# Substitutions in a nanobody directed at a Brevundimonas Hpt domain-containing protein

The target, an Hpt domain-containing protein from Brevundimonas, was represented by this sequence: MSGIPEALRARFVERCRADLETLEGRPDQGVLHRLAHGLSGAGGTFGHPEISGAAGRIDDVLADGGEPEPGDLDALADALRAVIRSAG

The starting binder was a nanobody (VHH) with this sequence: QVQLQESGGGLVQAGGSLRLSCAASGNILRYLNVGWYRQAPGKEREFVASINRGGGTNYADSVKGRFTISRDNAKNTVYLQMNSLKPEDTAVYYCAVSVYDYADDEDEIDYWGQGTQVTVSS

Computed backbone of the complex, before any changes:
């Protein structure tokens, strides 16, 4: 969002980079759940609804005890890559 | 840089009340998940309460029913109302914020305040 200080935006990008590394490392469901939950909350706040959308779907499925769809995992990774690329 | 300032600490007798405030530079608290932590002498810092940017709250079991966290985005301030204070509530209280996660995980805190002393006498 345009009203958010650059330091907060930069912190969000750092965490997106760390979370992409985690996601690509095939995390167990507990790690994945925490990752998806955080991104679901933060994505929209920082102007990236595509992150919140994919992360939210993953978060919801894991909260119900299910397995995330591979397409949602791919969508989240793609959205994270886009944020990192545009920051870089 | 994000700068956080706590206020409202002090000395109070057991059974009394205090309200702590946390203000941030730059009118930014509305974008953040905010928590309160405390550290008593010789102990590890521990979670007290949190409020996410959407208003959801979480409390440590030791303070439930006695402490209330709230936010006033118009005043760029988060409050901790502490009622029915006990000597074991004596600690330095820290405001803490997370850009990313709920502020109930100390490892995910992005910025800390300097702390305000609360002393509860018996």
């Amino acid at each position: 969002m345009s009203g958010i200080p650059e330091a907060l935006r930069a912190r969000f990008v750092e965490r997106c980079r760390a979370d992409l590394e985690t996601l690509e490392g095939r995390p167990d469901q507990g790690v994945l759940h925490r990752l998806a939950h955080g991104l679901s909350g933060a994505g929209g706040t920082f102007g990236h609804p595509e992150i919140s959308g994919a992360a939210g779907r993953i978060d919801d499925v894991l909260a119900d005890g299910g397995e995330p769809e591979p397409g949602d995992l791919d969508a989240l990774a793609d959205a994270l890559r886009a944020v990192i690329r545009s920051a870089g | 840089q994000v700068q956080l300032q706590e206020s409202g600490g002090g000395l109070v007798q057991a059974g009394g009340s205090l309200r702590l405030s946390c203000a941030a530079s730059g009118n930014i608290l509305r974008y953040l998940n905010v928590g309160w932590y405390r550290q008593a002498p010789g102990k590890e810092r521990e979670f007290v309460a949190s409020i996410n940017r959407g208003g959801g709250t979480n409390y440590a079991d030791s303070v439930k029913g006695r402490f209330t966290i709230s936010r006033d985005n118009a005043k760029n301030t988060v409050y901790l109302q502490m009622n029915s204070l006990k000597p074991e509530d004596t600690a330095v209280y820290y405001c803490a914020v997370s850009v990313y996660d709920y502020a109930d995980d100390e490892d995910e805190i992005d910025y800390w305040g300097q702390g305000t002393q609360v002393t509860v006498s018996s």

The site comprised target loop residues Met1, Ile4 and Pro5 and helical surfaces running from Ala7 to Asp19 and from Arg34 to Phe46. It mixed nonpolar side chains, such as Leu8 and Phe12, with charged ones, including Arg11 and Arg15. Residues are numbered sequentially along each chain, not by an antibody scheme.

All structures and effects on binding were computed rather than measured. The starting nanobody, which could not be placed reliably on the target, served as the first lead.

## D110A

Binder Asp110, in CDR3, had no assignable contacts and was shortened to alanine. The substitution was computed to be unfavorable. The mutant also lacked a dependable pose, so the cost of removing the carboxylate had no structural explanation.

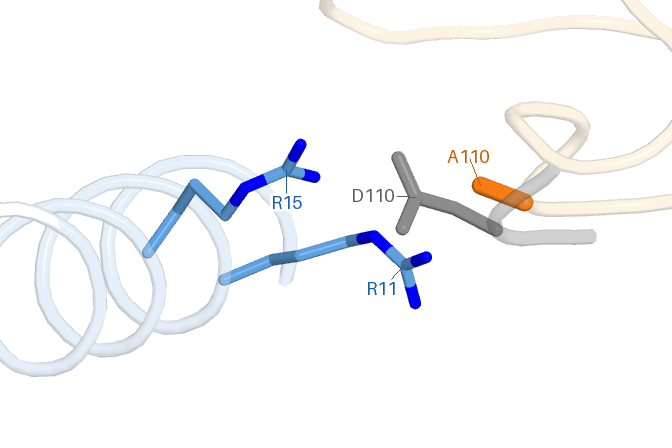
D110A near target Arg11 and Arg15, with the old side chain in gray, the new one in orange and target residues in blue. In every panel, a dashed line is a polar contact in that particular model; the text counts only contacts that most of the models share.

## Y31K/D110E

Lysine replaced binder Tyr31 in CDR1, and Asp110 was lengthened to glutamate; neither original residue had known partners. Relative to the starting design, the pair was computed to be unfavorable. Placement remained uncertain, and the two effects could not be separated.

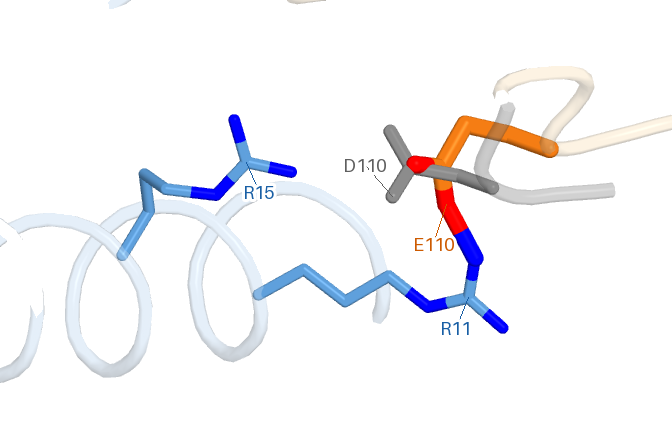
D110E beside target Arg11 and Arg15.

## N33T

Binder Asn33, a CDR1 residue whose contacts were likewise undefined, became threonine. This mutant was computed to be favorable and became the current lead. The complex could now be modelled with confidence, although Thr33 made no consistent contact with the target. Its β-branched side chain may have acted indirectly, by shaping the binding loops.

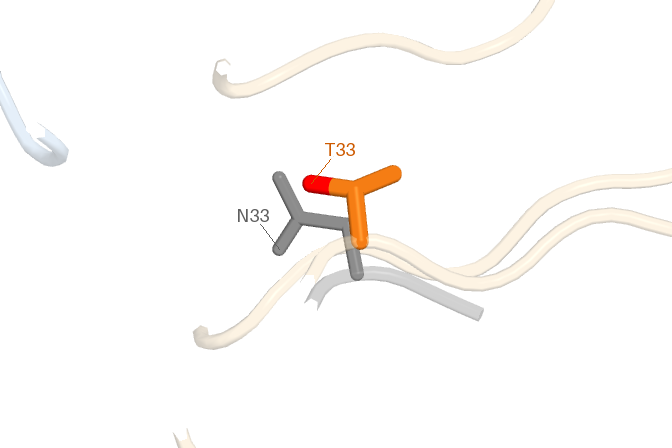
N33T, with no target residue near enough to be drawn.

## V99L

Binder Val99, which rested against target Phe12 and Phe46 from CDR3, was changed to leucine. The change was computed to be favorable and was carried forward with N33T.

Leu99 kept both aromatic partners and also reached target Arg11, suggesting that the longer side chain filled this surface better. Binder Tyr100 gained target Ala42 while losing Phe12 and a hydrogen bond to the Arg15 backbone, and binder Glu108 stopped packing against Arg15.

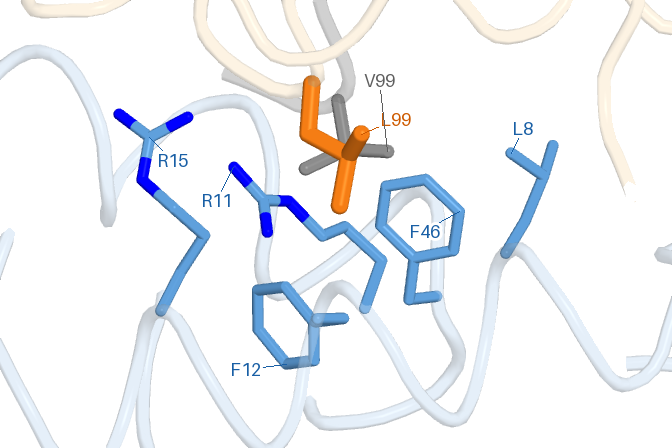
V99L among target Leu8, Arg11, Phe12, Arg15 and Phe46.

## E108Y/D110A

Two CDR3 acids were replaced, Glu108 by tyrosine and Asp110 by alanine. Glu108 had formed a salt bridge with target Arg34 and hydrogen-bonded through its backbone to Arg15, while Asp110 had paired with target Arg11 and Arg15. The double mutant, computed to be favorable, took over as the current lead.

Tyr108 lay against Arg15 and Ala110 against Arg11. New hydrogen bonds joined binder Asp101 to target His37 and the binder Asp107 backbone to Arg15. Arginine offers a flat guanidinium group and an aliphatic stem, and covering these may have been worth more than exposed salt bridges. D110A alone had been unfavorable in the starting design, but the changed background prevented assigning the gain to either substitution.

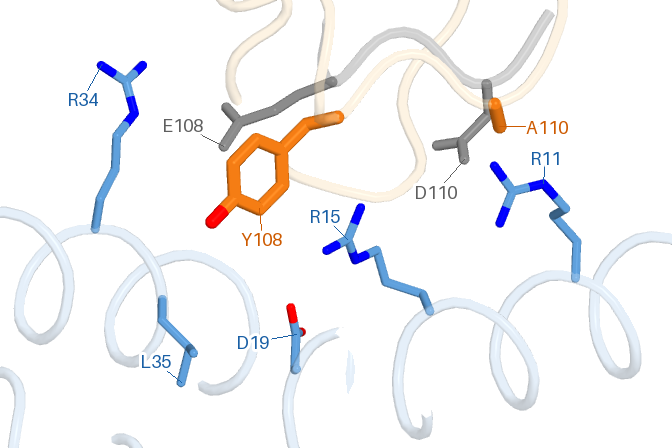
E108Y/D110A with target Arg11, Arg15, Asp19, Arg34 and Leu35.

## G56S/I109V

Serine replaced binder Gly56, a CDR2 residue with no lasting target contact, and valine replaced CDR3 Ile109, which only grazed target Arg11. The result was computed to be strongly unfavorable. Neither new residue engaged the target, and hydrogen bonds from binder Asp101 to target His37 and from binder Tyr102 to the target Arg34 backbone disappeared, suggesting an indirect disturbance of CDR3.

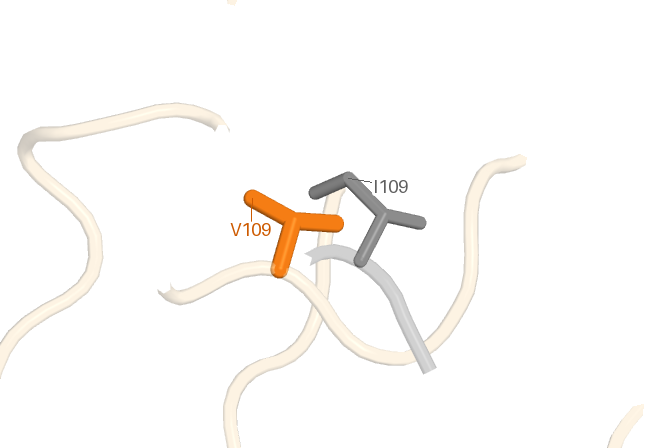
I109V, with no target residue within drawing range.

## Y102R/Y108E/A110D

Binder Tyr102 in CDR3 became arginine, and positions 108 and 110 reverted to their original acids. Tyr102 had covered target Arg34, His37 and Gly38 and hydrogen-bonded to the Arg34 backbone; Tyr108 and Ala110 had touched target Arg15 and Arg11, respectively. Together the substitutions were computed to be highly unfavorable.

The restored acids formed salt bridges with all three arginines, but binder Arg102 sat close to the like-charged Arg34. Binder Asp105 replaced Asp104 as a partner of Arg34, and the hydrogen bonds of binder Asp101 and Asp107 were lost. Repulsion and lost aromatic packing probably outweighed the added ion pairs.

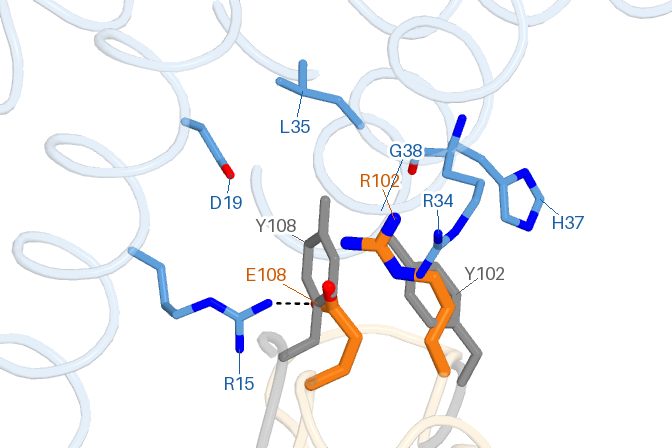
Y102R/Y108E with target residues including Arg15, Arg34, His37 and Gly38.

## D104E/Y108D/A110D

Binder Asp104, the CDR3 salt-bridge partner of target Arg34, became glutamate. Aspartate replaced both Tyr108 and Ala110, which lay against target Arg15 and Arg11. This mutant was computed to be very unfavorable.

Glu104 no longer held Arg34, Asp108 bonded to Arg15 only through its backbone, and Asp110 paired with Arg11 and Arg15. Binder Asp101 and Asp107 again lost their hydrogen bonds. Acids at 108 and 110 thus appeared to suit the loop poorly despite their complementary charge, although D104E may have contributed.

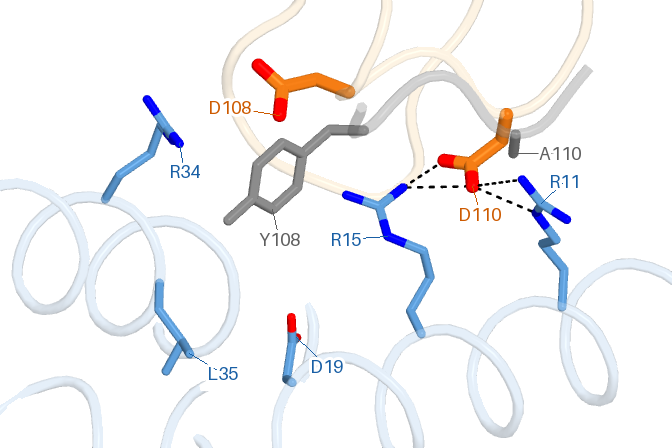
Y108D/A110D with target Arg11, Arg15, Asp19, Arg34 and Leu35.

## N52T/I109V

Binder Asn52 in CDR2, which had no regular target partner, became threonine, and Ile109, in marginal contact with target Arg11, became valine. Against the current lead, the pair was computed to be strongly unfavorable. Thr52 remained unengaged and Val109 still brushed Arg11, so the contacts did not explain the decline.

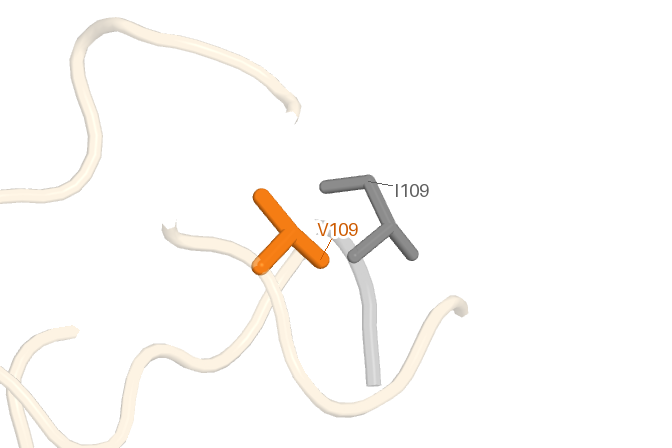
I109V, shown without target residues because none lies close enough.

## L32Q/D107E/A110L

Glutamine replaced binder Leu32, which met target Leu8 from CDR1. In CDR3, Asp107, whose backbone bonded to target Arg15, became glutamate, and Ala110, against target Arg11, became leucine. The combination was computed to be highly unfavorable, and no reliable pose remained. Polarity beside Leu8 or crowding at Arg11 could have been responsible, but neither was tested alone.

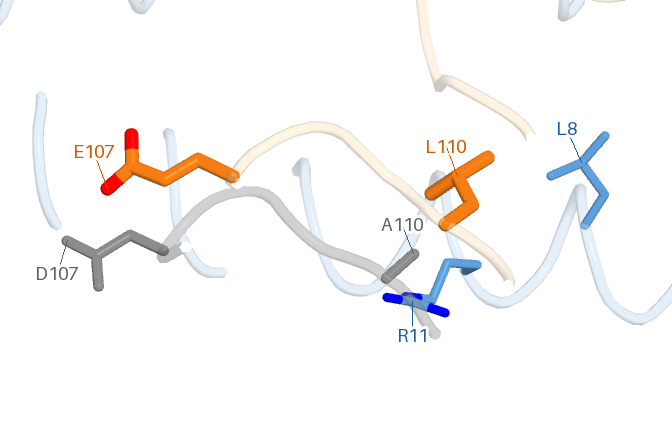
D107E/A110L with target Leu8 and Arg11.

## Y102H/Y108V

Binder Tyr102, lying over target Arg34, His37 and Gly38, became histidine, while Tyr108, against target Arg15, became valine. Replacing both tyrosines was computed to be very unfavorable and left the binder's position uncertain. The smaller side chains may have covered too little of the two helices to anchor CDR3.

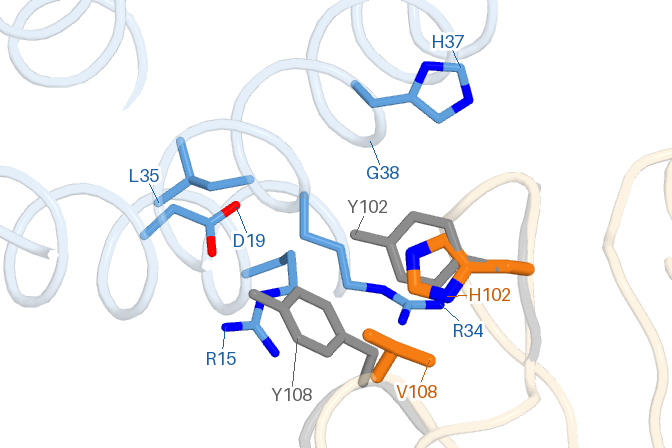
Y102H/Y108V superimposed on the earlier design's pose, near target Arg15, Arg34, His37 and Gly38.

## A103L

Binder Ala103, a CDR3 residue without a stable target contact, was enlarged to leucine. The substitution was computed to be essentially neutral, and the current lead was retained. Leu103 found no partner either, consistent with a position that had room for extra bulk.

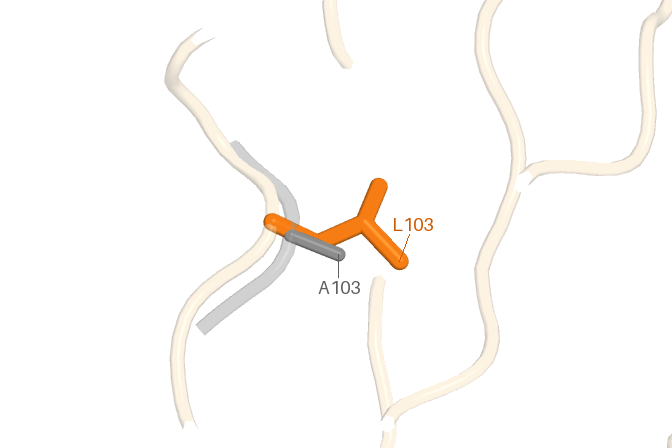
A103L, with no target residue close enough to appear.

## R53Y/Y100R

Tyrosine replaced binder Arg53, which touched target Thr45 from CDR2, and arginine replaced binder Tyr100. That tyrosine had nestled among target Arg15, Gly38, Leu39 and Ala42 and hydrogen-bonded to Asp19. The exchange was computed to be strongly unfavorable.

The pose shifted, leaving Tyr53 unengaged and Arg100 against target Gly38 and Gly41, bonded to the His37 and Gly38 backbones. Binder Val2, Leu99 and Asp101 gained contacts, but binder Ile28 and Tyr31 lost target Leu8, and Tyr31 also lost Ile4. Arginine probably could not reproduce the ring's fit between the helices, though R53Y may have shared the cost.

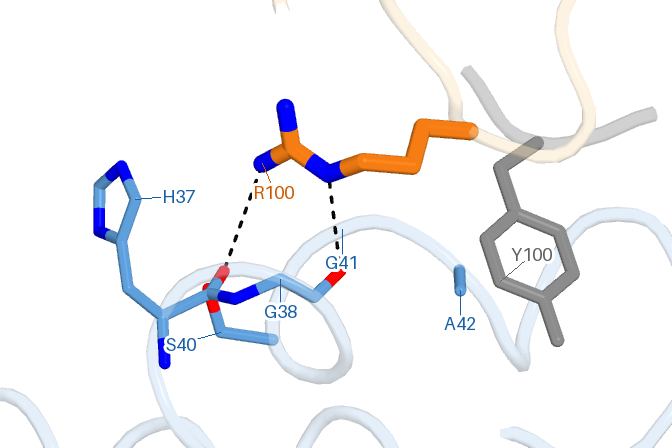
Y100R near target His37, Gly38, Gly41 and Ala42, with the earlier binder superimposed on the mutant's pose.

## N52T/A103L/I109V

Three previously tried substitutions were combined. Binder Asn52 and Ala103 had no persistent target contacts, and Ile109 only skimmed target Arg11. The triple mutant was computed to be favorable, and all three substitutions entered the current lead.

The Val109 backbone now hydrogen-bonded to Arg11, whereas Thr52 and Leu103 remained without partners. Since N52T/I109V had been strongly unfavorable and A103L neutral in the same background, the predicted effects were not additive. An adjustment of CDR3 conformation was plausible, but the contacts did not reveal why Leu103 made the difference.

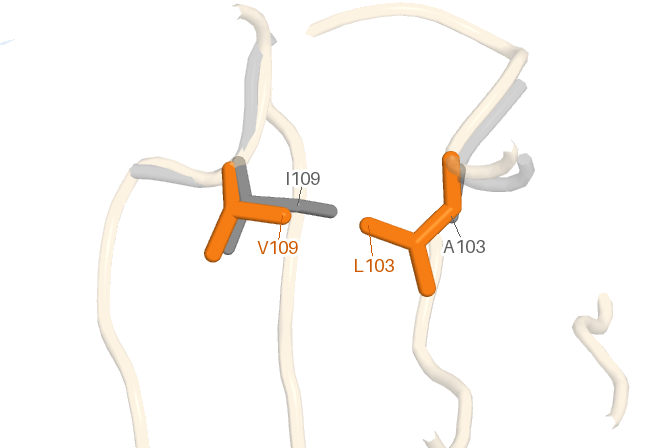
A103L/I109V, with no target residue near enough to be shown.

## Y111F

Binder Tyr111, which leaned on target Arg11 from CDR3, lost its hydroxyl on conversion to phenylalanine. The computed effect was negligible, and the substitution was not kept. Phe111 touched target Leu8 as well as Arg11, and binder Arg53 gained a hydrogen bond to target Thr45. The ring alone appeared sufficient here.

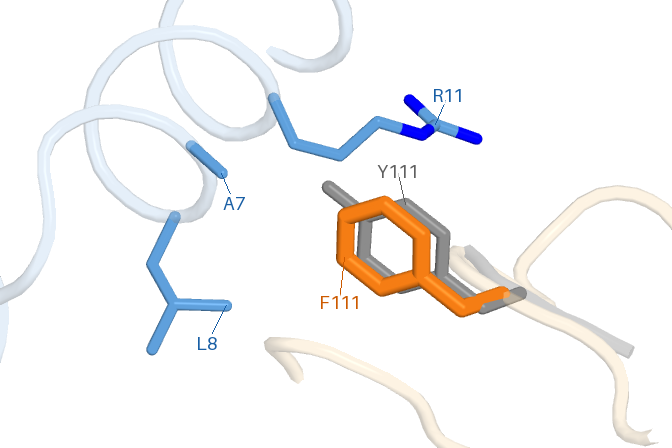
Y111F beside target Ala7, Leu8 and Arg11.

## I28V/Y102G

Binder Ile28, in CDR1 against target Pro5 and Leu8, became valine. Glycine replaced binder Tyr102, which covered target Arg34 and Gly38 and bonded to the Arg34 backbone. This pair was computed to be highly unfavorable.

Val28 kept both partners, but Gly102 kept none. Binder Asp101, Asp104 and Tyr108 also lost interactions, while binder Tyr31, Arg53 and Asp105 gained polar ones. Removal of the ring, together with glycine's flexibility, was the likelier cause, though it was not isolated.

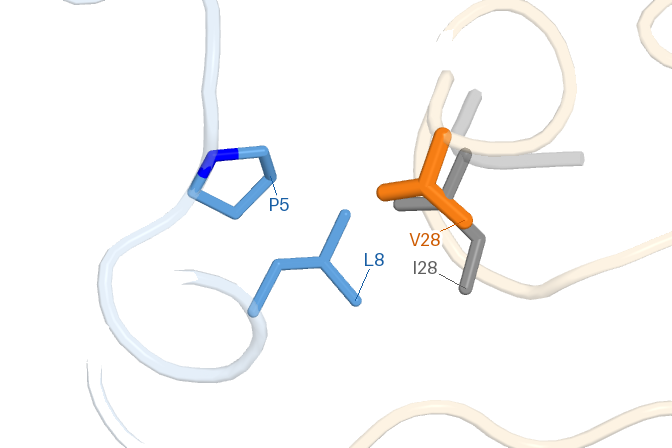
I28V beside target Pro5 and Leu8.

## Y31R/Y102F/Y111R

Arginine replaced binder Tyr31, which lay across target Ile4, Pro5 and Leu8, and binder Tyr111, which touched target Arg11. Binder Tyr102, bonded to the target Arg34 backbone, became phenylalanine. The mutant was computed to be very unfavorable and could not be placed with confidence. Charge on a nonpolar patch, repulsion from Arg11 and loss of the Tyr102 hydroxyl were all possible contributors.

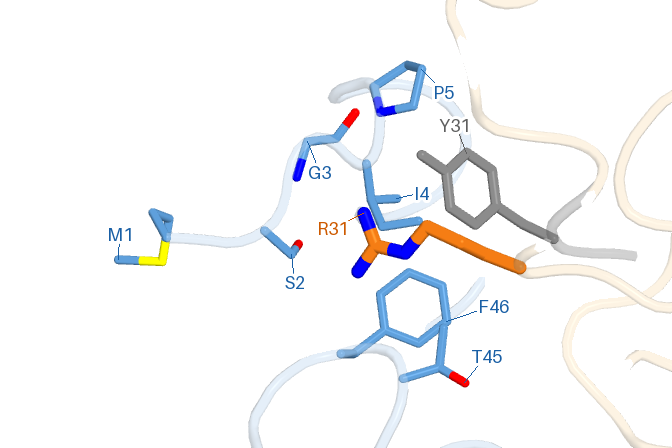
Y31R with target residues including Met1, Ile4, Pro5, Thr45 and Phe46.

## D101S/V109P/Y111Q

In CDR3, serine replaced Asp101, the hydrogen-bond partner of target His37. Proline replaced Val109 and glutamine replaced Tyr111, both of which contacted target Arg11. The set was computed to be strongly unfavorable, with no dependable pose. Proline restricts the backbone and may have distorted the loop, while the other substitutions removed a carboxylate and a ring from the interface.

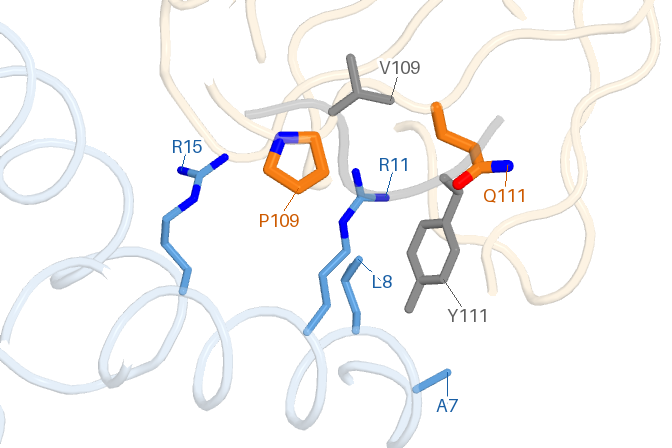
V109P/Y111Q with target Ala7, Leu8, Arg11 and Arg15.

## L32D

Binder Leu32, in contact with target Leu8, was changed to aspartate. On its own, this substitution was computed to be highly unfavorable, and the complex was no longer well defined. A carboxylate is costly to desolvate against a hydrocarbon surface, which suggested that position 32 needed a nonpolar side chain.

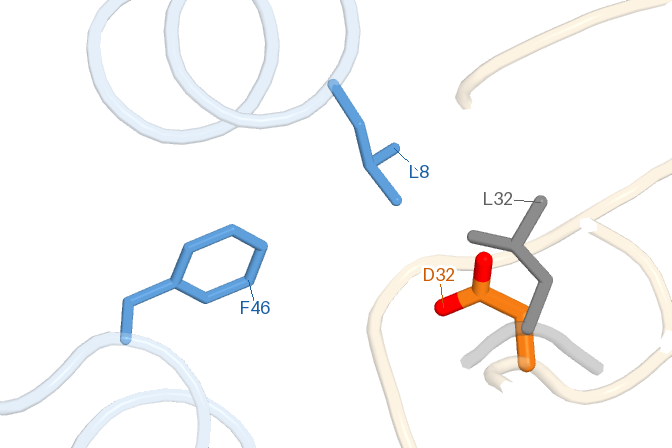
L32D near target Leu8 and Phe46.

## N33T/N52T/V99L/A103L/E108Y/I109V/D110A

The best design carried these seven substitutions. It was computed to be far more favorable than the starting nanobody and had a confidently predicted interface.

Its sequence was: QVQLQESGGGLVQAGGSLRLSCAASGNILRYLTVGWYRQAPGKEREFVASITRGGGTNYADSVKGRFTISRDNAKNTVYLQMNSLKPEDTAVYYCAVSLYDYLDDEDYVAYWGQGTQVTVSS

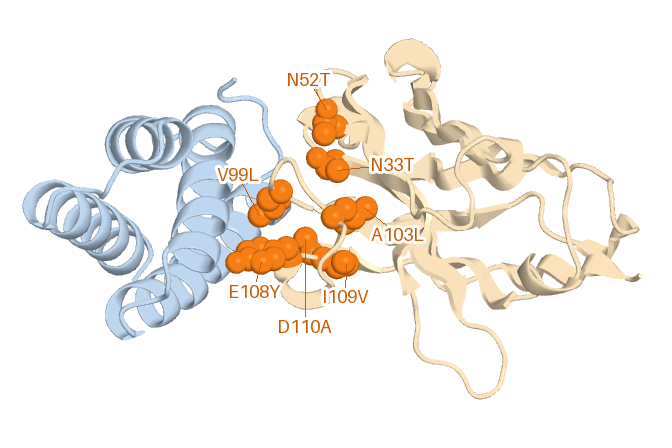
The final complex, with the target in pale blue, the binder in pale orange and side chains that differ from the start as orange spheres.

## What the predictions favored against this target

The predictions favored nonpolar coverage of the target's N-terminal patch, with binder Ile28, Tyr31 and Leu32 gathered around target Leu8. At binder position 99, leucine was preferred to valine against target Phe12 and Phe46.

Along the helices, they favored aromatic residues in CDR3: Tyr100 between target Arg15 and Leu39, bonded to Asp19; Tyr102 over target Arg34 and Gly38; Tyr108 against Arg15; and tyrosine or phenylalanine at 111 against target Arg11, beside a small Ala110. Polar support came from binder Asp101 to target His37, binder Asp104 to target Arg34, binder Arg53 to the target Gly41 backbone, and the CDR3 backbone to Arg11 and Arg15. Binder Thr33 and the Thr52/Leu103/Val109 combination were also preferred, apparently for largely indirect reasons.

The predictions argued against charge at binder position 32. Less certainly, because the substitutions came in groups, they also argued against replacing the interface tyrosines with small or basic residues, placing proline at 109, and restoring acids at 108 and 110. The modelled interface did better when it covered target Arg11 and Arg15 and offered them backbone hydrogen bonds than when it matched their charge.